Scientist: The target is a Brevundimonas phage protein of the HK97 gp10 family: MAKGGLEGVERLARKLARMTPAVRKAAGQEVFMQAEEMAAQMRSIAPRADEPNDGEKVRDHIHVEEGRLGDVSYVVISDAKDAKGRPKAARVELGHKASNGRHVEPSPSFYPVVRSSQKRVKRRITAAMRRAIKKEAGL

The starting design is an 85-residue minibinder: DDDDDDDDTFTFRIKLFGDGSAFALVDIDDDGILVLFIIYYDGDGSLRIVIFPAVADDDDNSDDVARSNVLKAVSSILFSRRRRR

How does it sit?

Colleague: Structures and binding outcomes here all come from computation, not measurement. The binder's fourth strand pairs with the target's strand at Y74, V76 and S78. Hydrophobic side chains from its sheet meet the target's helices, while its aspartates reach target K122 and R130.

Scientist: Up, down or flat: predicted binding after R48->K + A56->L?

Colleague: Flat, so the starting design stays. Lysine, also long and positive, lies against target V75 and I77 as arginine did. Binder L56 reaches target K15, but A54 loses that contact.

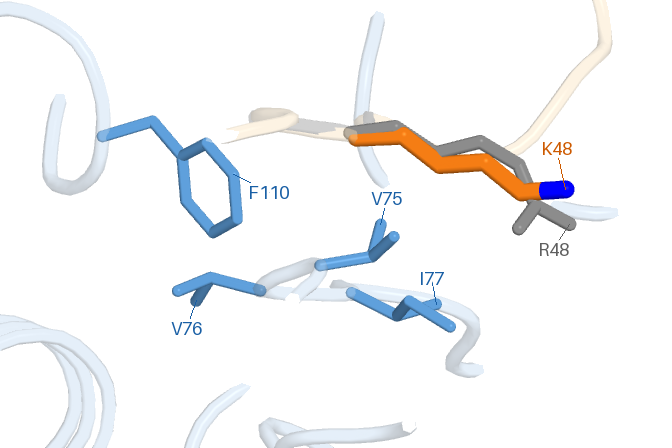
R48->K beside target V75 and I77, with the old side chain gray, the new orange and target residues blue. Dashes in these pictures mark polar contacts in a single prediction; a bond that most other predictions lack is treated as absent in the text.

Scientist: Quick check on S46->L + R84->T: gain, loss or wash?

Colleague: A predicted wash, so neither is kept. The larger loop residue L46 adds target P87 to its contact with D79, without evident benefit. Binder position 84 has no steady partner either way.

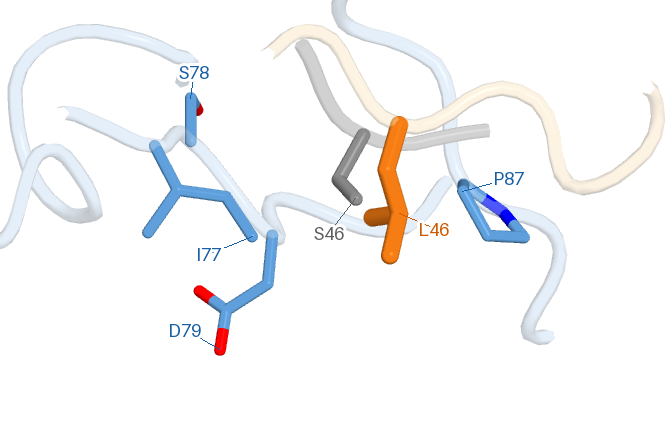
S46->L near target D79 and P87.

Scientist: Could D29->S + I49->A + F52->Q give a tighter hold?

Colleague: Yes, a tighter predicted hold, and all three carry forward. On the pairing strand, binder Q52 trades phenylalanine's packing against target L12 and L69 for a hydrogen bond to S73. A49 keeps its backbone bond to target V76 but packs less, and S29 gives up the salt bridge to target R130. The new bond may help, though no replacement is isolated.

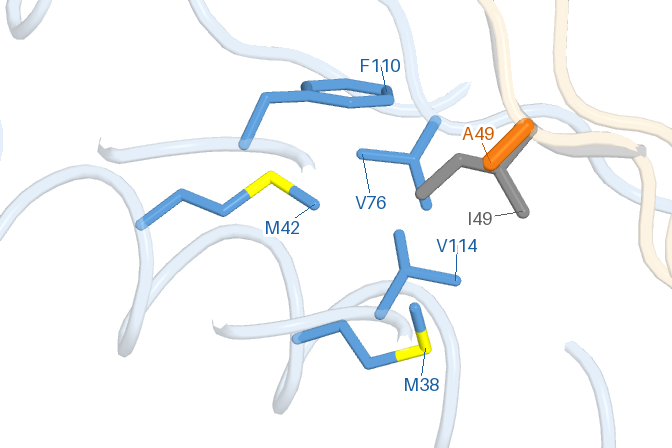
I49->A among target V76, F110 and V114.

Scientist: Is T9->Q + I51->A an improvement on the best design so far?

Colleague: No, a large predicted step backward, with no reliable pose. Binder I51 sat among target V31, A35, M38 and V121, and alanine probably leaves that hydrophobic pocket underfilled. T9 had no steady contact.

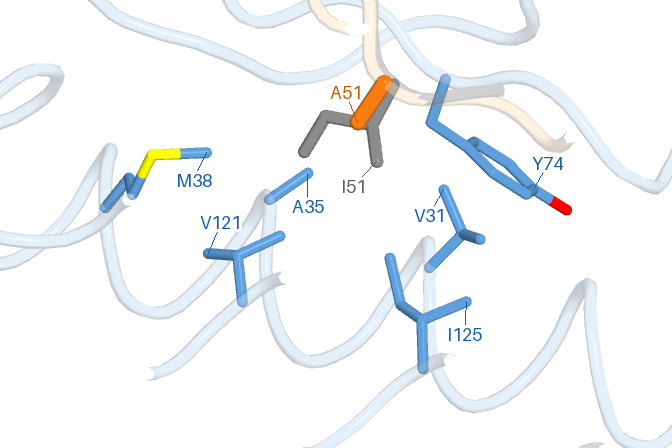
I51->A facing target V31, A35, M38 and V121.

Scientist: Does D4->E + A49->F move binding up, down or nowhere?

Colleague: The prediction is flat, so alanine stays. Binder F49 adds packing against target M38, V76 and V114, suggesting that bulk fits here without being needed. Loop position 4 stays out of steady contact.

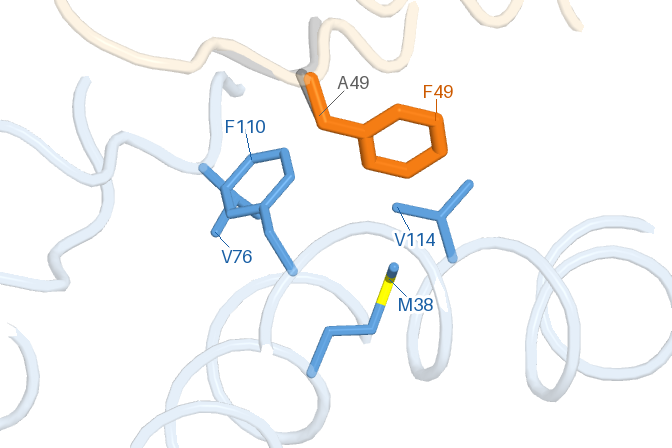
A49->F among target M38, V76, F110 and V114.

Scientist: Gain, loss or wash for D27->L + P53->V + S76->K?

Colleague: A large predicted gain, with a shifted pose, and all three are kept. Binder V53 has the backbone NH that proline lacks, and extends the strand pairing with a hydrogen bond to target V72. L27 adds target Q118 to its contact with K122, and the helix residue K76 forms a salt bridge to target D71. Any of these could contribute.

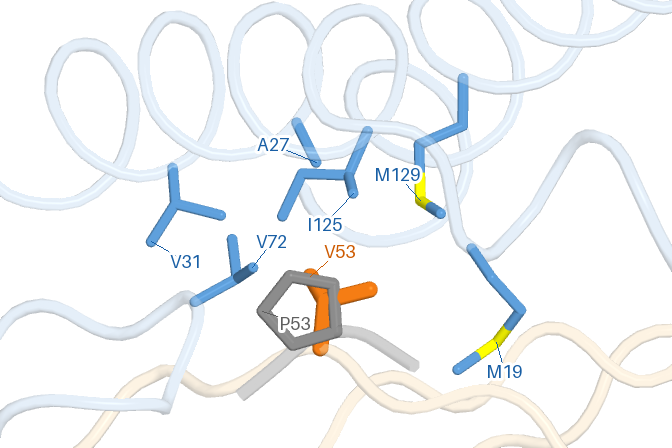
P53->V near target V72, I125 and M129.

Scientist: Might I39->P + D60->E tighten the hold?

Colleague: No, the modelled hold is looser. In the binder's third strand, P39 retains target Y111 but loses V114, and proline probably disturbs the sheet. Position 60 has no steady partner before or after.

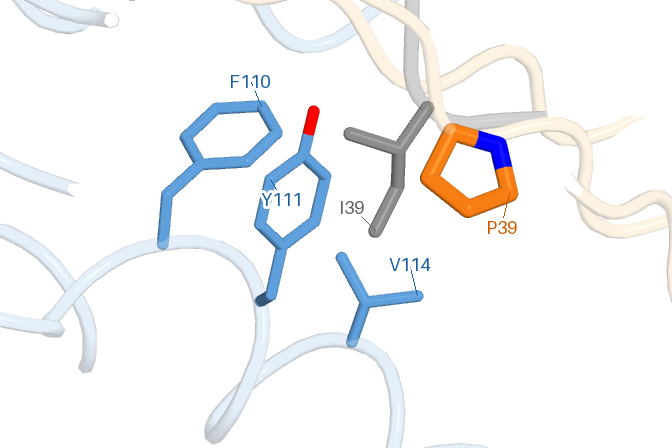
I39->P beside target Y111 and V114.

Scientist: Does D31->N + F37->Y + I39->L improve on the best design so far?

Colleague: No, it is predicted to be far worse, and no convincing pose emerges. Asparagine removes the charge that paired with target R130. Tyrosine brings a hydroxyl toward the largely hydrophobic patch of target M38, V114 and V121, and leucine changes the branching against Y111 and V114. The blame can't be divided.

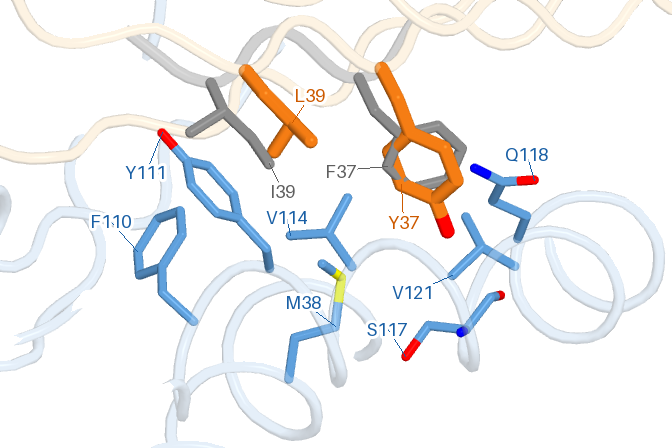
F37->Y and I39->L near target M38, Y111, V114 and V121.

Scientist: Up, down or flat after F23->E + I39->P + D57->A?

Colleague: Predicted binding goes down. Binder E23 loses the ring's contact with target Y111, P39 again lets go of target V114, and position 57 has no steady contact. Both designs with P39 decline, making it a suspect.

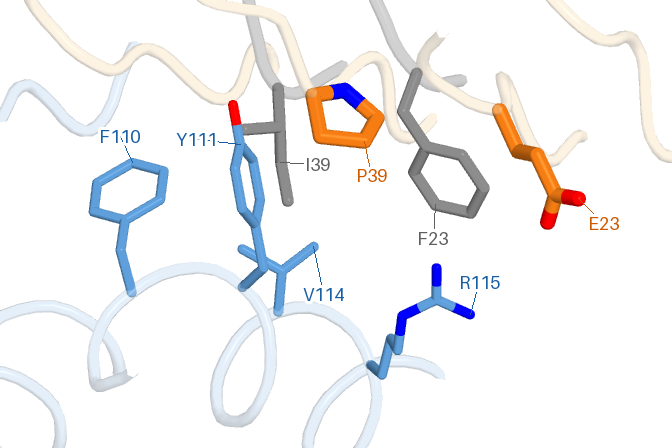
I39->P and F23->E near target Y111 and V114.

Scientist: And L25->D + R48->M + I51->S: gain, loss or wash?

Colleague: A heavy predicted loss, leaving the pose uncertain. Small, polar serine seems ill suited to the target's V31, A35 and M38 pocket. Aspartate also displaces the leucine resting on target Q118, and methionine removes the charge beside target V75 and I77.

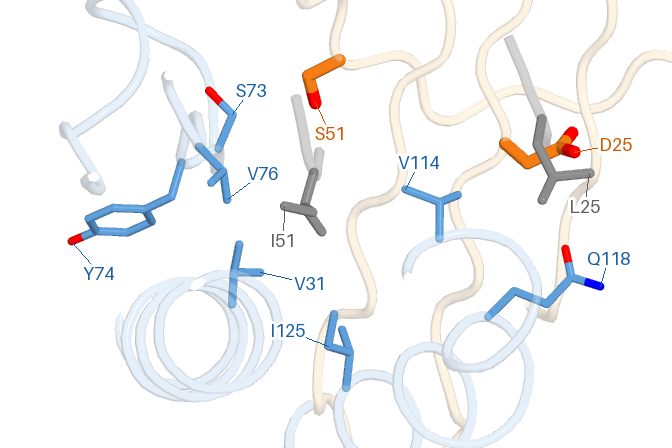
I51->S and L25->D overlaid on the earlier design's pose, near target V31, Y74 and Q118.

Scientist: Could I33->H + A49->D make the binder hold tighter?

Colleague: No, the expected hold is far looser, with no dependable pose. Binder D49 would likely bury a charge beside target F110, while H33 puts a polar ring where isoleucine met target T126 and M129.

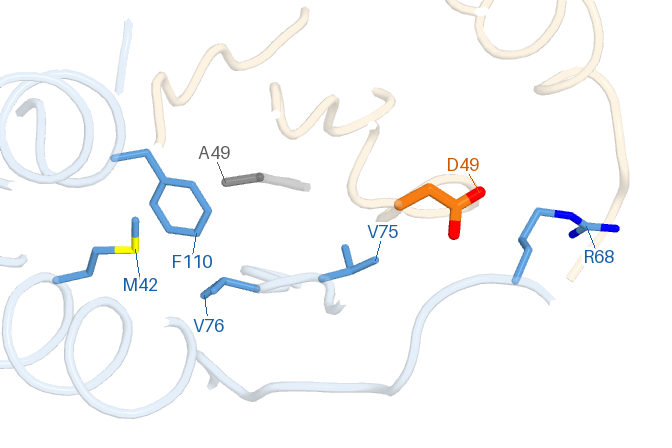
A49->D overlaid on the earlier design's pose, near target V76 and F110.

Scientist: Is D4->W + I39->Q + G43->P an improvement?

Colleague: No, a major predicted setback, without a trustworthy pose. Binder D4 had picked up a salt bridge to target R123, which tryptophan cannot make. Glutamine brings polarity to target Y111 and V114, and proline may strain the binder's loop at 43.

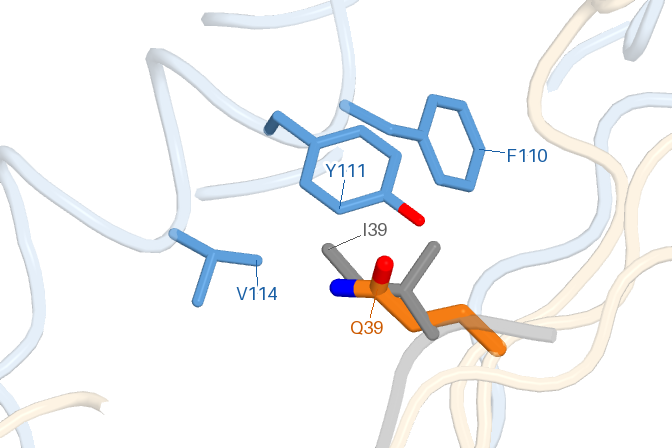
I39->Q overlaid on the earlier design's pose, near target Y111 and V114.

Scientist: Which way does binding go with R48->Q + Q52->N + F79->L?

Colleague: Down, by prediction. Binder Q48 still covers target V75 and I77, but the shorter N52 keeps only S73 and loses D71, as does binder K76. Position 79 has no steady contact. Shorter reach may matter.

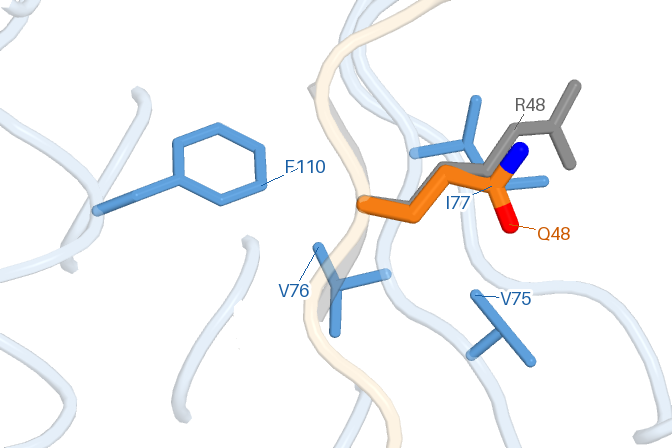
R48->Q beside target V75 and I77.

Scientist: Quick check on S29->D + S80->E: gain, loss or wash?

Colleague: A predicted gain, and both carry forward. Serine only grazed target K122 and R130, whereas aspartate forms salt bridges with both. Binder E80 settles against target R68, and V50, K76 and I77 gain contact with target L69. Acids plausibly suit these positive surroundings, so the earlier gain may have come despite removing D29.

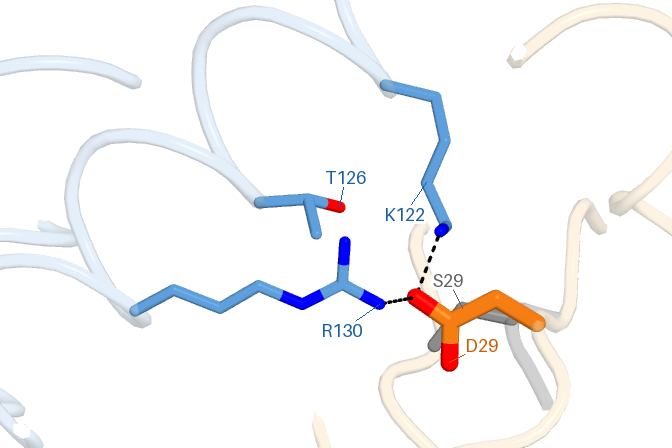
S29->D near target K122 and R130.

Scientist: Would R48->N + I51->L give a tighter hold?

Colleague: No, a much looser predicted hold. Binder L51 keeps its backbone bond to target Y74 and its contact with V31, but swaps A35 and M38 for Q34, V121 and I125. N48 loses target I77. Pocket shape may matter as well as hydrophobicity, though leucine isn't isolated.

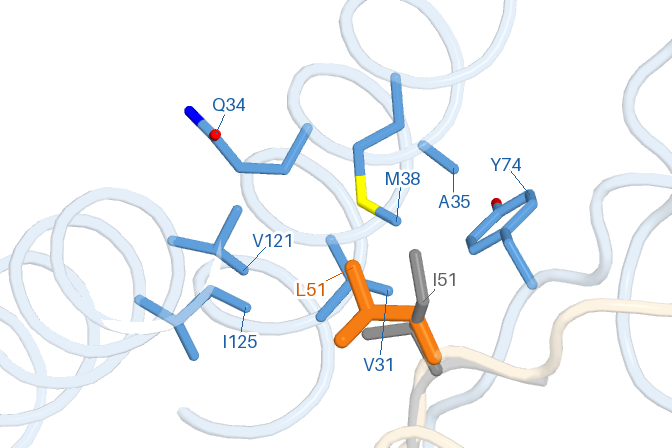
I51->L among target V31, A35, M38, V121 and I125.

Scientist: Does T9->S + F23->E + L34->I beat the best design so far?

Colleague: No, it's a predicted step backward. Binder E23 gains a salt bridge to target R115 but gives up Y111, and D29 loses target K122. Positions 9 and 34 contribute little contact. The new bridge apparently doesn't make up for the losses.

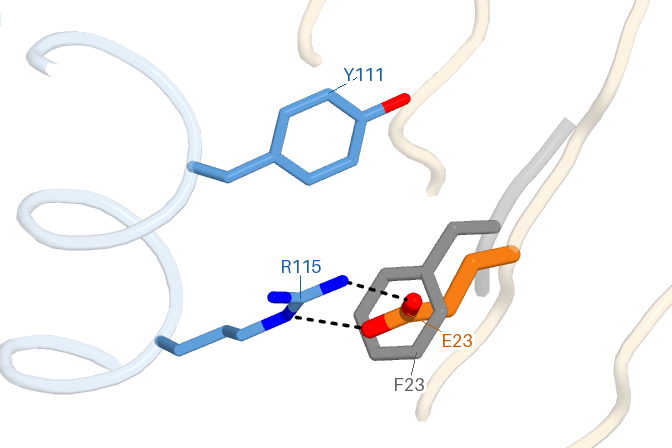
F23->E near target Y111 and R115.

Scientist: Up, down or flat for A49->V + I77->V?

Colleague: Sharply down in the prediction. Binder V49 adds target V114, and V77 still touches target L69, although binder D7 and D29 lose their salt bridges to K122. The local contacts don't explain the drop, especially since earlier designs accommodate isoleucine and phenylalanine at 49.

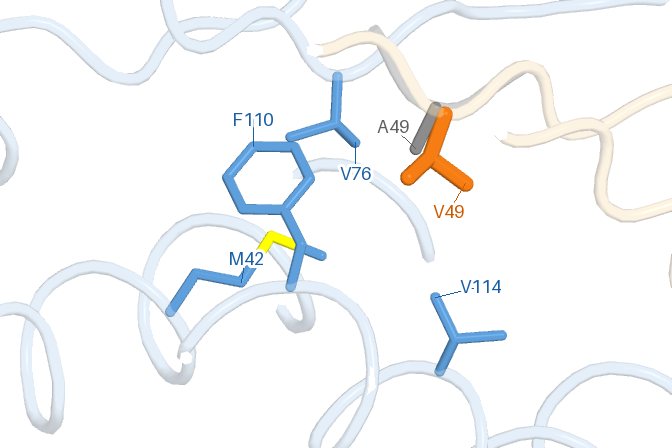
A49->V near target V76, F110 and V114.

Scientist: Gain, loss or wash with D31->A + L47->F + I51->E?

Colleague: A large predicted loss, with no settled pose. Glutamate would put a charge into the hydrophobic pocket at target V31. Alanine cannot form the salt bridge to target R130, and phenylalanine may crowd leucine's place among target A89, E93 and F110.

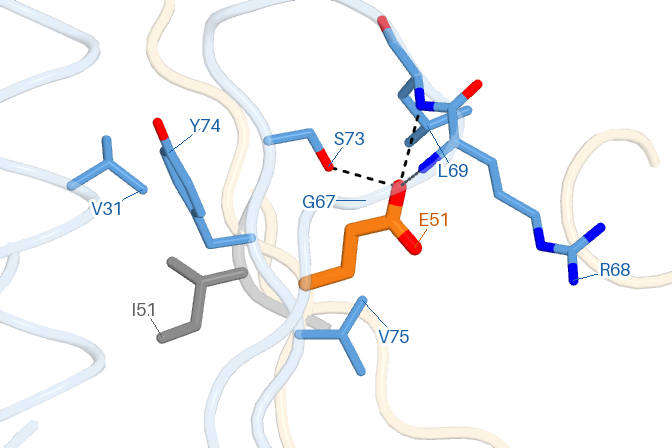
I51->E overlaid on the earlier design's pose, near target V31 and Y74.

Scientist: Could F23->Y + F37->W + V50->M tighten the hold?

Colleague: No, the computed hold is far looser. Each side chain grows, yet each loses a target partner: Y23 loses Y111, W37 loses M38, and M50 loses L69. The extra bulk probably fits these surfaces poorly.

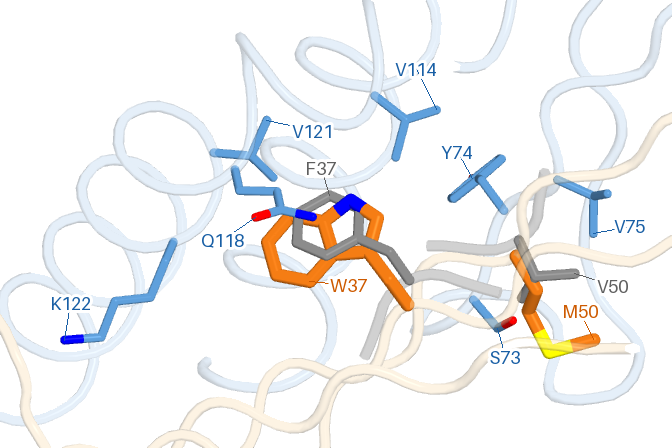
F37->W and V50->M near target V75, V114, Q118 and V121.

Scientist: Which design comes out best overall?

Colleague: The one carrying D27->L + I49->A + F52->Q + P53->V + S76->K + S80->E, with D29 restored. It has a confidently modelled interface and far better predicted binding than the start: DDDDDDDDTFTFRIKLFGDGSAFALVLIDDDGILVLFIIYYDGDGSLRAVIQVAVADDDDNSDDVARSNVLKAVSKILFERRRRR

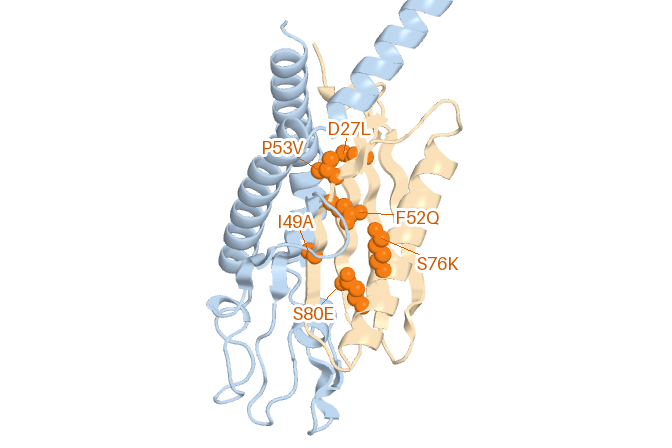
The final complex, with the target pale blue, the binder pale orange and side chains that differ from the start as orange spheres.

Scientist: So what does this target want from a binder?

Colleague: The predictions favor an unbroken edge strand, with binder positions 47, 49, 51 and 53 bonded to the backbone of target S78, V76, Y74 and V72. They favor isoleucine at 51 for the V31, A35 and M38 pocket, and hydrophobic F23, L27, F37, I39 and L47 against the target's helices. Alanine is enough at 49, alongside V50, Q52 and V53. Around the edges, they favor D29 and D31 toward target K122 and R130, K76 and I77 by target L69, and E80 by target R68.

They weigh against proline in the contacting strands, small or polar residues at 51, and charges in hydrophobic patches. Even similar replacements, such as leucine at 51 or larger rings at 23 and 37, appear in designs that fare badly. Since replacements always come in groups, these preferences for individual positions remain inferences.